User: The target is 30S ribosomal protein S11 from Galdieria.

Target sequence: MSLSNLSQIAKTAVAHVLATSNNTFVTVTTPKGKVMKIFSAGLVGFKKCRRGTSLAGFTVGYEAGKVVKDRGYSLIEVRLKGFGVGRESAIQGLNRAGLNIVGFYDVTPVPHNGSRPPKARRL

Starting minibinder: DDDDDDDDDLVALFEELFEIDPNFRRKYLKEYKAFLKTGNKKAFVKFFKKKSKFALEIFEAVLQ

The two are predicted to dock like this:
Amino acid sequence: MSLSNLSQIAKTAVAHVLATSNNTFVTVTTPKGKVMKIFSAGLVGFKKCRRGTSLAGFTVGYEAGKVVKDRGYSLIEVRLKGFGVGRESAIQGLNRAGLNIVGFYDVTPVPHNGSRPPKARRL
Amino acid sequence: DDDDDDDDDLVALFEELFEIDPNFRRKYLKEYKAFLKTGNKKAFVKFFKKKSKFALEIFEAVLQ
Repeated sequence: MSLSNLSQIAKTAVAHVLATSNNTFVTVTTPKGKVMKIFSAGLVGFKKCRRGTSLAGFTVGYEAGKVVKDRGYSLIEVRLKGFGVGRESAIQGLNRAGLNIVGFYDVTPVPHNGSRPPKARRL
Repeated sequence: DDDDDDDDDLVALFEELFEIDPNFRRKYLKEYKAFLKTGNKKAFVKFFKKKSKFALEIFEAVLQ
């Protein structure tokens, strides 16, 4: 593995999408895991009753993606937690901001002995 | 009902941040555990606003 490949991997930011039933959060981090900024539907101007909407999730993802691009990143890895309605729309927002999404990982905690993978078997 | 939703979101956000950033966890875990034990959200928010350079961002992200 060449150093140029490691340098490209080191330029991949991470978007941690937390989609609760009542809100959508996107936390953007450096490749090393240092938090750059935290976004929520409230921060981007949605009132409480609208924070759990697909539009709110999209807006959160878009604003988070813009910060990532402004910091000089073009590649982003997405880590998904929760099954709120903003989950998919936040991904769409990140993509709309012009980032190249290089991977998706569902990190939702399984509360018990869940035998079926809930994610990504077929999109 | 709305207050319960805010508390649940605060918990979910802080537990995610603790997984993401070990330095964030190290700085705030003690007061976060005290918040979980006592339920005193106001004291936790006041502590966090006083101590964290992310206080404004997190306050706006979770509480406003």

Advisor: The structures and effects described here are a model's predictions, plausible but never checked by measurement.

User: For the first trial, true or false: relative to the starting design, our first parent, D9S would favor binding.

Advisor: False; it is predicted to disfavor binding. D9, in the binder's first helix, hydrogen-bonds to T20 and rests against F25, both on target strands. With serine, the model cannot place the binder reliably. Serine can hydrogen-bond too, but may lack the necessary reach or charge.

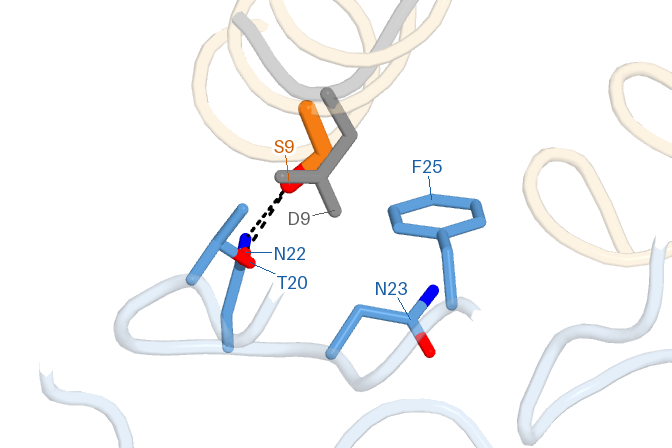
D9S near target T20 and F25, with the old side chain gray, the new one orange and target residues blue. Dashes in these pictures mark polar contacts in a single prediction; a bond that most other predictions lack is treated as absent in the text.

User: What happens to binding if we go with L13F?

Advisor: Predicted binding gets weaker. L13 sits a helical turn beyond D9 and also leans on target F25. With phenylalanine, the binder's position becomes uncertain. Both side chains are hydrophobic, so the likely trouble is fitting a broad, rigid ring where leucine sits.

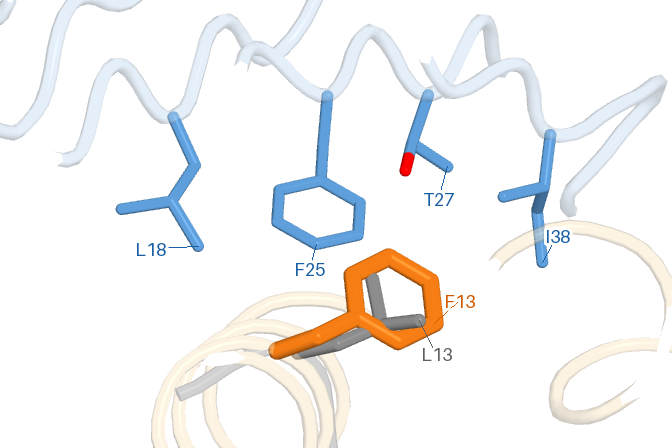
L13F with target L18, F25, T27 and I38.

User: Would swapping the parent for the D5L, I20P variant improve our hit?

Advisor: No, a large predicted setback. In the first helix, D5 contacts target N22, while I20 lies against target H16 and T27. The variant has no dependable placement. Leucine gives up a polar group and proline can disrupt a helix, so either mutation could be responsible.

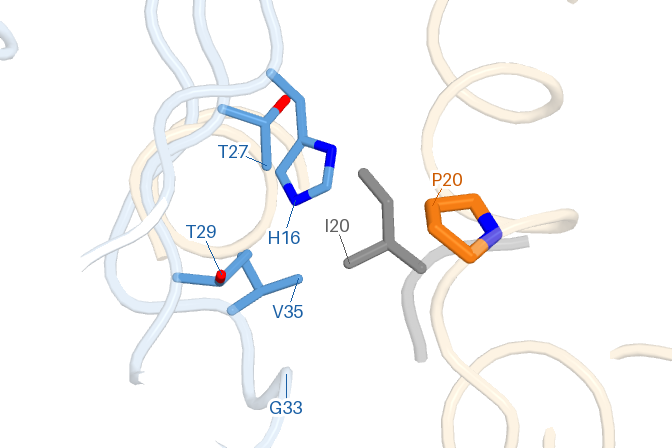
I20P laid onto the parent's pose, with target H16, T27 and T29.

User: True or false: relative to the parent, A61L would favor binding.

Advisor: False; binding is expected to weaken. The backbone of A61, in the fourth helix, hydrogen-bonds to target S40. Leucine only grazes target V35, and the binder shifts. Its E16 gains a salt bridge to target K81, but D2, E57 and E60 lose their contacts with target K48, K37 and L43, respectively. A close backbone approach probably needs a small side chain.

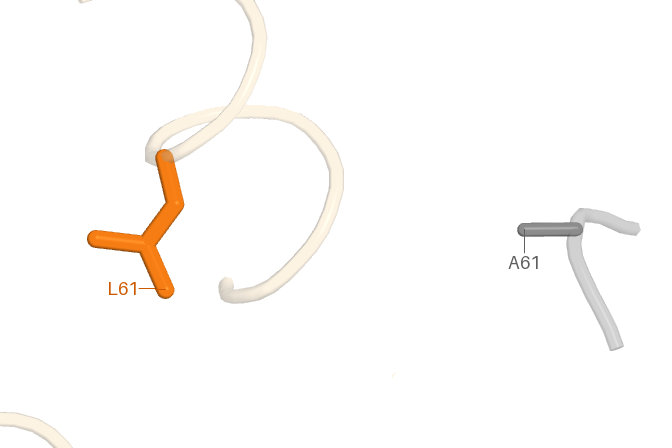
A61L, with the old binder laid onto the new pose.

User: What happens if we go with D9V and Q64V together?

Advisor: Modelled binding gets much weaker, and no reliable arrangement emerges. Valine cannot make D9's side-chain hydrogen bond to target T20, while Q64, at the binder's tip, only brushes target R51 in the parent. That makes D9V the likelier cause, though this trial cannot separate them.

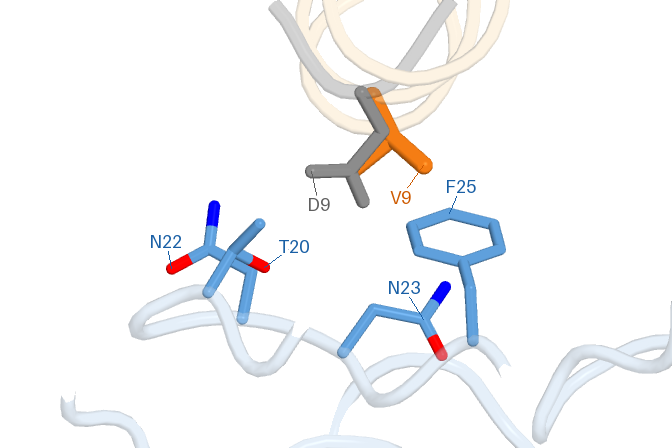
D9V with target T20, N22, N23 and F25.

User: Would swapping the parent for the D9H variant improve our hit?

Advisor: No, a predicted setback, again with an uncertain binding position. Histidine can hydrogen-bond, but it is bulkier than aspartate and lacks its negative charge. Polarity alone seems insufficient beside target T20 and F25.

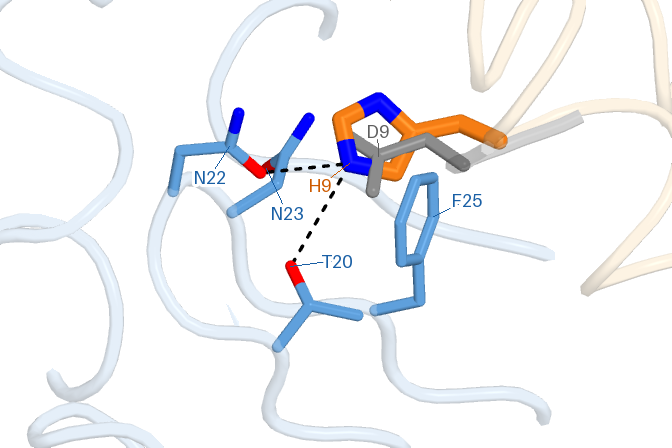
D9H beside target T20 and F25.

User: True or false: D6E with F54L would favor binding.

Advisor: True, the model favors it, and this becomes the parent. In the fourth helix, F54 only skims target V35 and M36, whereas leucine settles against target V35 and I38, perhaps fitting that hydrophobic patch better. Meanwhile, D6's salt bridge to target K48 fades to a light touch with glutamate. Binder I20, E57 and I58 also loosen from target T27, K37 and I38, respectively. Neither mutation can be credited alone.

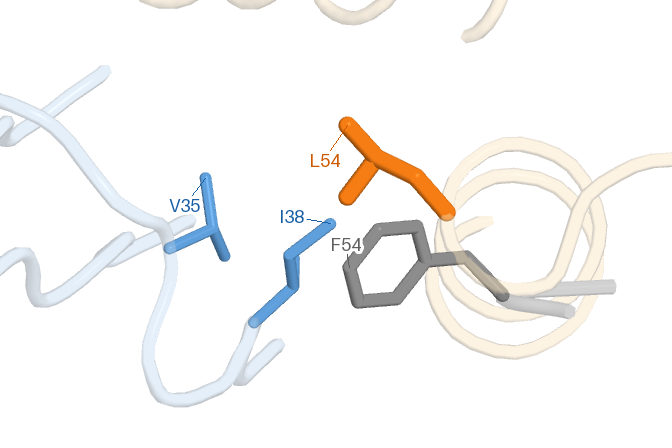
F54L with target V35 and I38, the old binder laid onto the new pose.

User: What happens to binding if we go with D2N and A61F?

Advisor: Predicted binding gets much weaker. D2's salt bridge to target K48 dwindles to slight contact with neutral asparagine. A61 lies against target F25 and bonds to S40, but phenylalanine keeps neither contact. The binder shifts, pulling its L54 off target V35 and its V62 off F25. This echoes A61L, although the lost charge may also contribute.

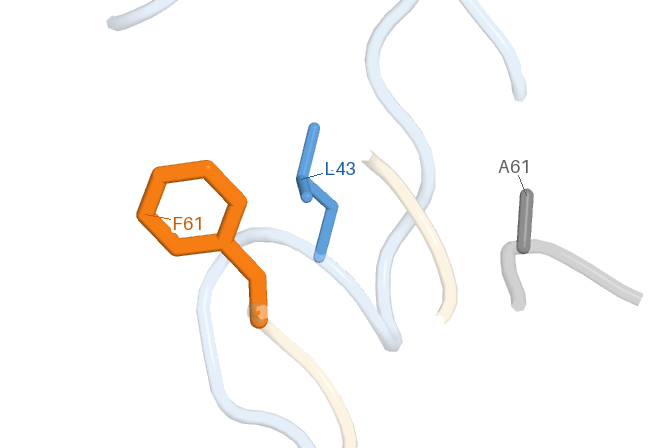
A61F with target L43, the old binder laid onto the new pose.

User: Would swapping the parent for the L17A, I58L variant improve our hit?

Advisor: No, it is predicted to be a lateral change, so the parent stays. Binder L17 lightly touches target T27, V35 and I38, and alanine loses those contacts. At binder position 58, leucine sits more firmly against I38 than isoleucine does. The effects may cancel, or both may be small.

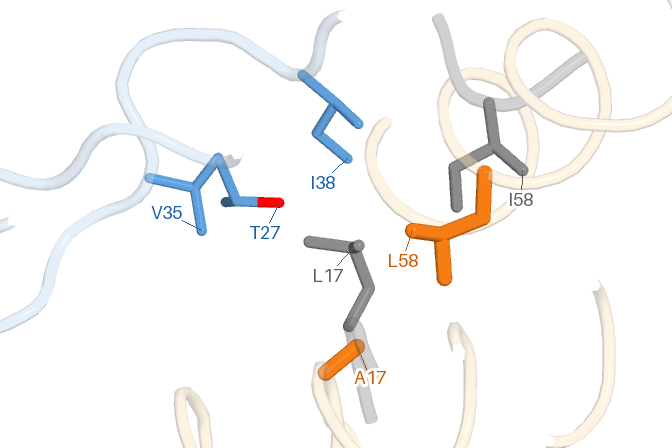
L17A and I58L with target T27, V35 and I38.

User: True or false: E60K would favor binding.

Advisor: False; modelled binding is essentially unaffected, and we keep the parent. Glutamate and lysine alike merely graze L43 on a target helix. With no salt bridge at stake, this fourth-helix position appears to tolerate either charge.

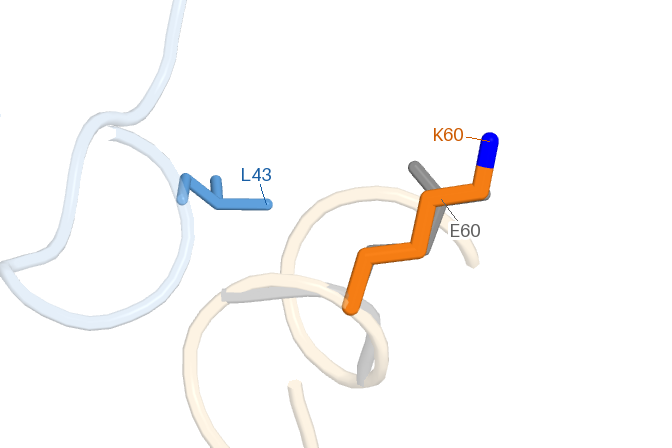
E60K beside target L43.

User: What happens if we go with D9V alone?

Advisor: Computed binding gets much weaker, with no trustworthy placement. In this parent, D9 still hydrogen-bonds to target T20 and nestles against T20 and F25. Valine does the damage here without Q64V. Together with serine and histidine, it suggests the site needs aspartate's particular shape and charge.

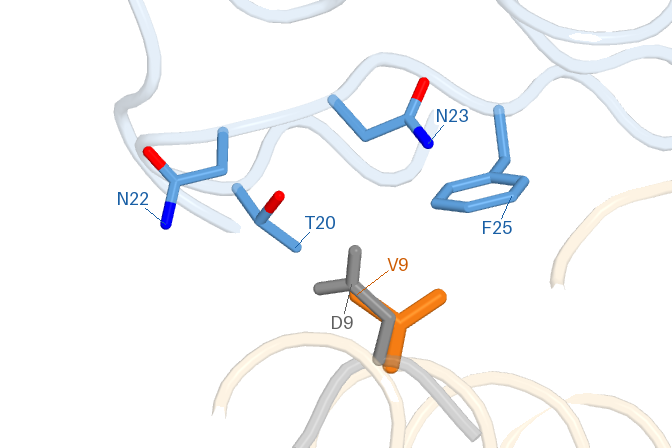
D9V with target T20, N22, N23 and F25.

User: Would swapping the parent for the I58F variant improve our hit?

Advisor: No, a large predicted setback. Binder I58 just reaches target I38, but phenylalanine finds no lasting contact. The binder moves, and its A61 leaves target F25. Since leucine is tolerated here alongside L17A, the ring's bulk is the likely problem.

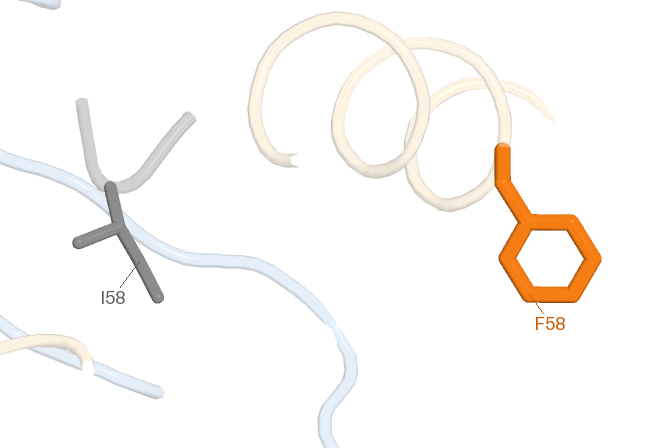
I58F, with the old binder laid onto the new pose.

User: True or false: E57I would favor binding.

Advisor: False; it is predicted to disfavor binding strongly. E57, in the fourth helix, only brushes target K37 and I38. Isoleucine sits more snugly on I38, and binder E6 gains contact with target K48, so the contacts don't explain the decline. Losing a negative charge near K37 may matter.

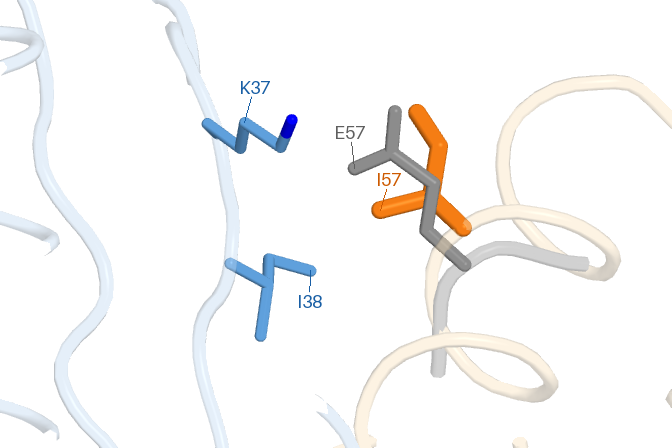
E57I with target K37 and I38.

User: What happens to binding if we go with E16V?

Advisor: It improves in the prediction, and this variant becomes the parent. The binder's E16, in the first helix, makes only glancing contact with target H16 and K81. Valine instead rests on target L18. It probably extends the hydrophobic contact along the target's strands while giving up little.

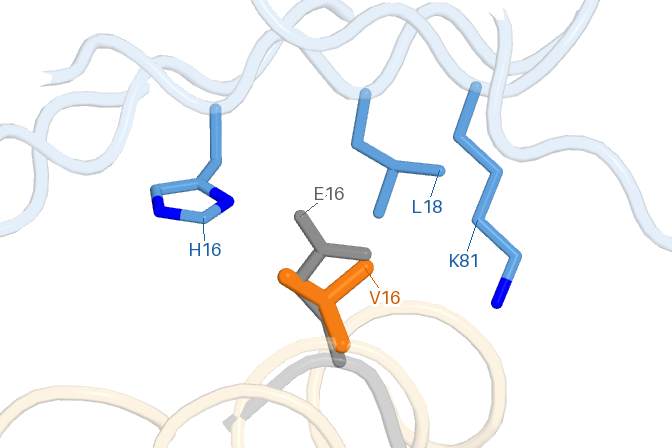
E16V with target H16, L18 and K81.

User: Would swapping the parent for the E15W, E60M variant improve our hit?

Advisor: No, a large predicted setback that leaves the binder's position unresolved. In the parent, E15 lightly touches target K81, and E60 target L43. Since position 60 tolerates lysine, suspicion falls on replacing an acid near K81 with bulky tryptophan, but neither mutation is tested alone.

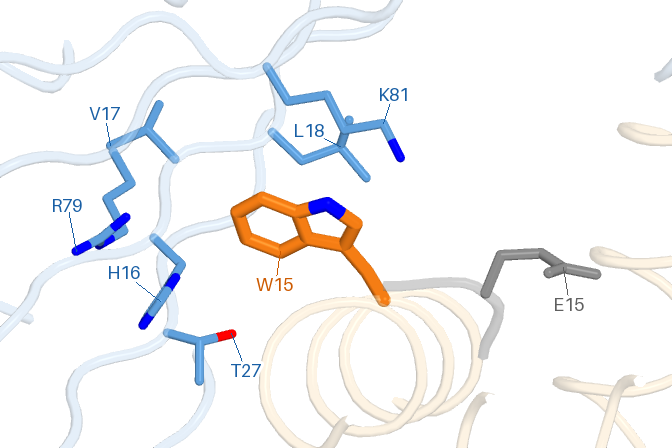
E15W with target H16, L18, R79 and K81.

User: True or false: L36K with K49V would favor binding.

Advisor: True, according to the model, and both mutations join the parent. Binder position 36 is in the second helix and 49 is in a loop. Neither touches the target consistently before or after, so contacts offer no explanation. An effect on the binder's own fold is possible.

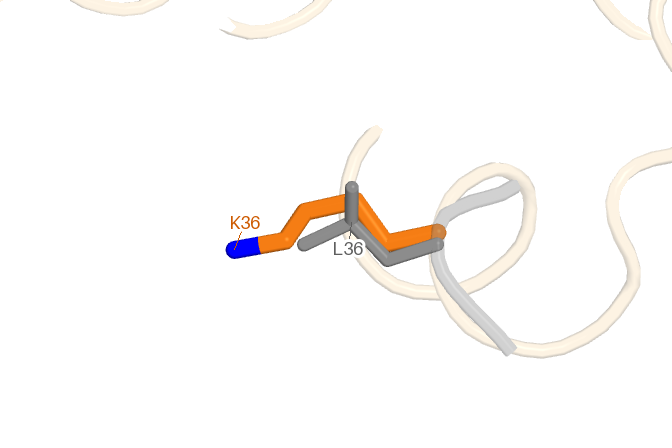
L36K, with no target residue close enough to draw.

User: What happens if we go with E57R?

Advisor: Predicted binding gets much weaker. Binder E57 skims target V35, K37 and I38, and with arginine the model finds no convincing placement. Both isoleucine and arginine remove the negative charge, suggesting that it helps near K37 even without a steady salt bridge.

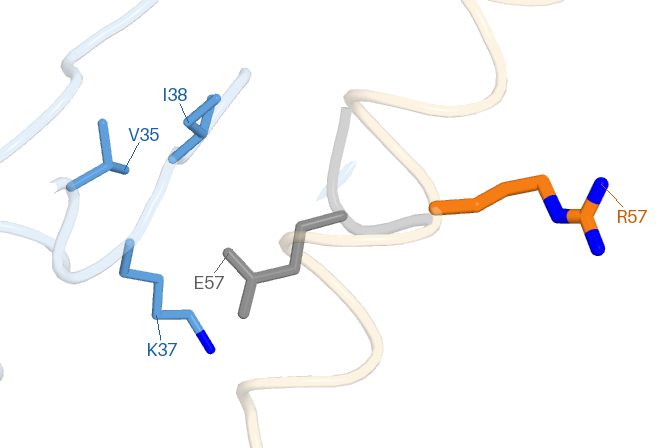
E57R with target V35, K37 and I38.

User: Would swapping the parent for the F14L, A34K variant improve our hit?

Advisor: No, a large predicted setback. Neither binder residue contacts the target steadily in the parent. Leucine, in the first helix, reaches target P117, while lysine, in the second, stays clear. Binder L13 and E57 gain contact with target I38, and V16 with target H16. However, binder E19 loses its salt bridge to target K81, and I20 leaves target T27. Those losses may outweigh the gains, with either mutation responsible.

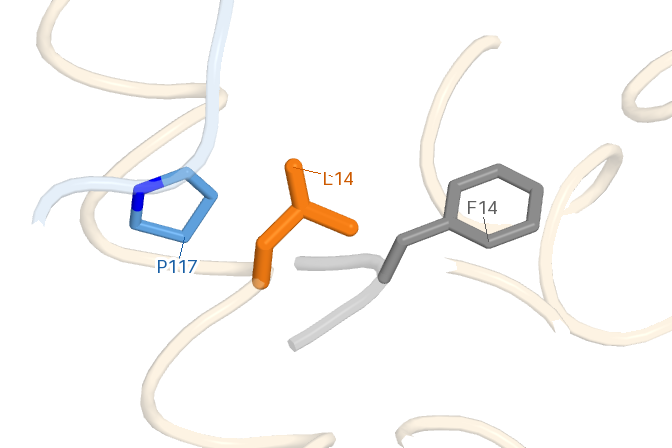
F14L beside target P117.

User: True or false: F47Y would favor binding.

Advisor: False; binding is expected to weaken greatly. Neither ring at this third-helix position keeps contact with the target, yet binder I20 loses its hold on target T27. The added hydroxyl may disturb the binder's internal packing and affect the interface indirectly.

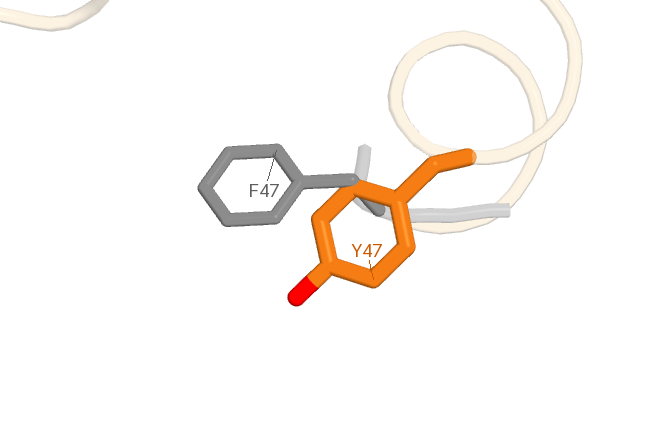
F47Y, with the old binder laid onto the new pose.

User: Which design is best overall, and what does this target want?

Advisor: The best carries D6E, E16V, L36K, K49V and F54L. Its predicted binding is far better than the starting design's, and its interface is modelled with confidence.

Final sequence: DDDDDEDDDLVALFEVLFEIDPNFRRKYLKEYKAFKKTGNKKAFVKFFVKKSKLALEIFEAVLQ

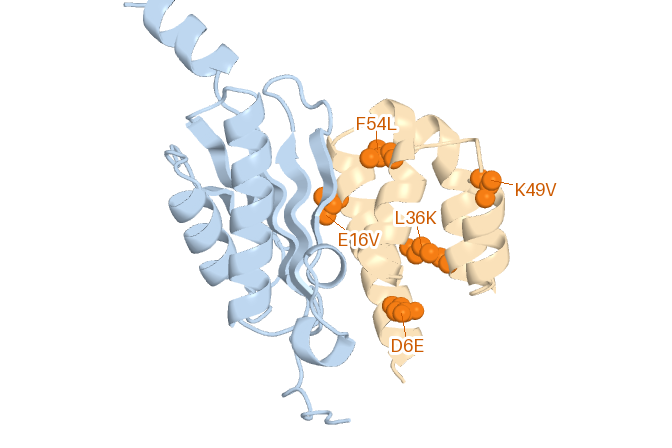
The final complex, with the target pale blue, the binder pale orange and changed side chains as orange spheres.

The predictions favor aliphatic side chains along the target's strands. From the binder's first helix, A12, L13 and V16 meet target L18, with L13 also on F25. Binder L17 meets target I38, and I20 covers target H16, T27 and T29. From the fourth helix, L54 meets target V35, while A61 and V62 meet F25. Position 61 appears to need a small side chain, letting its backbone bond to target S40.

Around this patch, the predictions favor acids. Binder D9 hydrogen-bonds to target T20, and every replacement tried fares worse. Binder D5 bonds to target N22, D2 lies against target K48, and E6 and E19 form salt bridges with target K48 and K81, respectively. Glutamate is also preferred at binder position 57, while position 60 accepts either charge.

The predictions argue against aromatic rings at binder positions 13 and 58, extra bulk at 61, and losing the acid at 9 or 57. They also favor keeping binder F47, even though it lies outside the interface.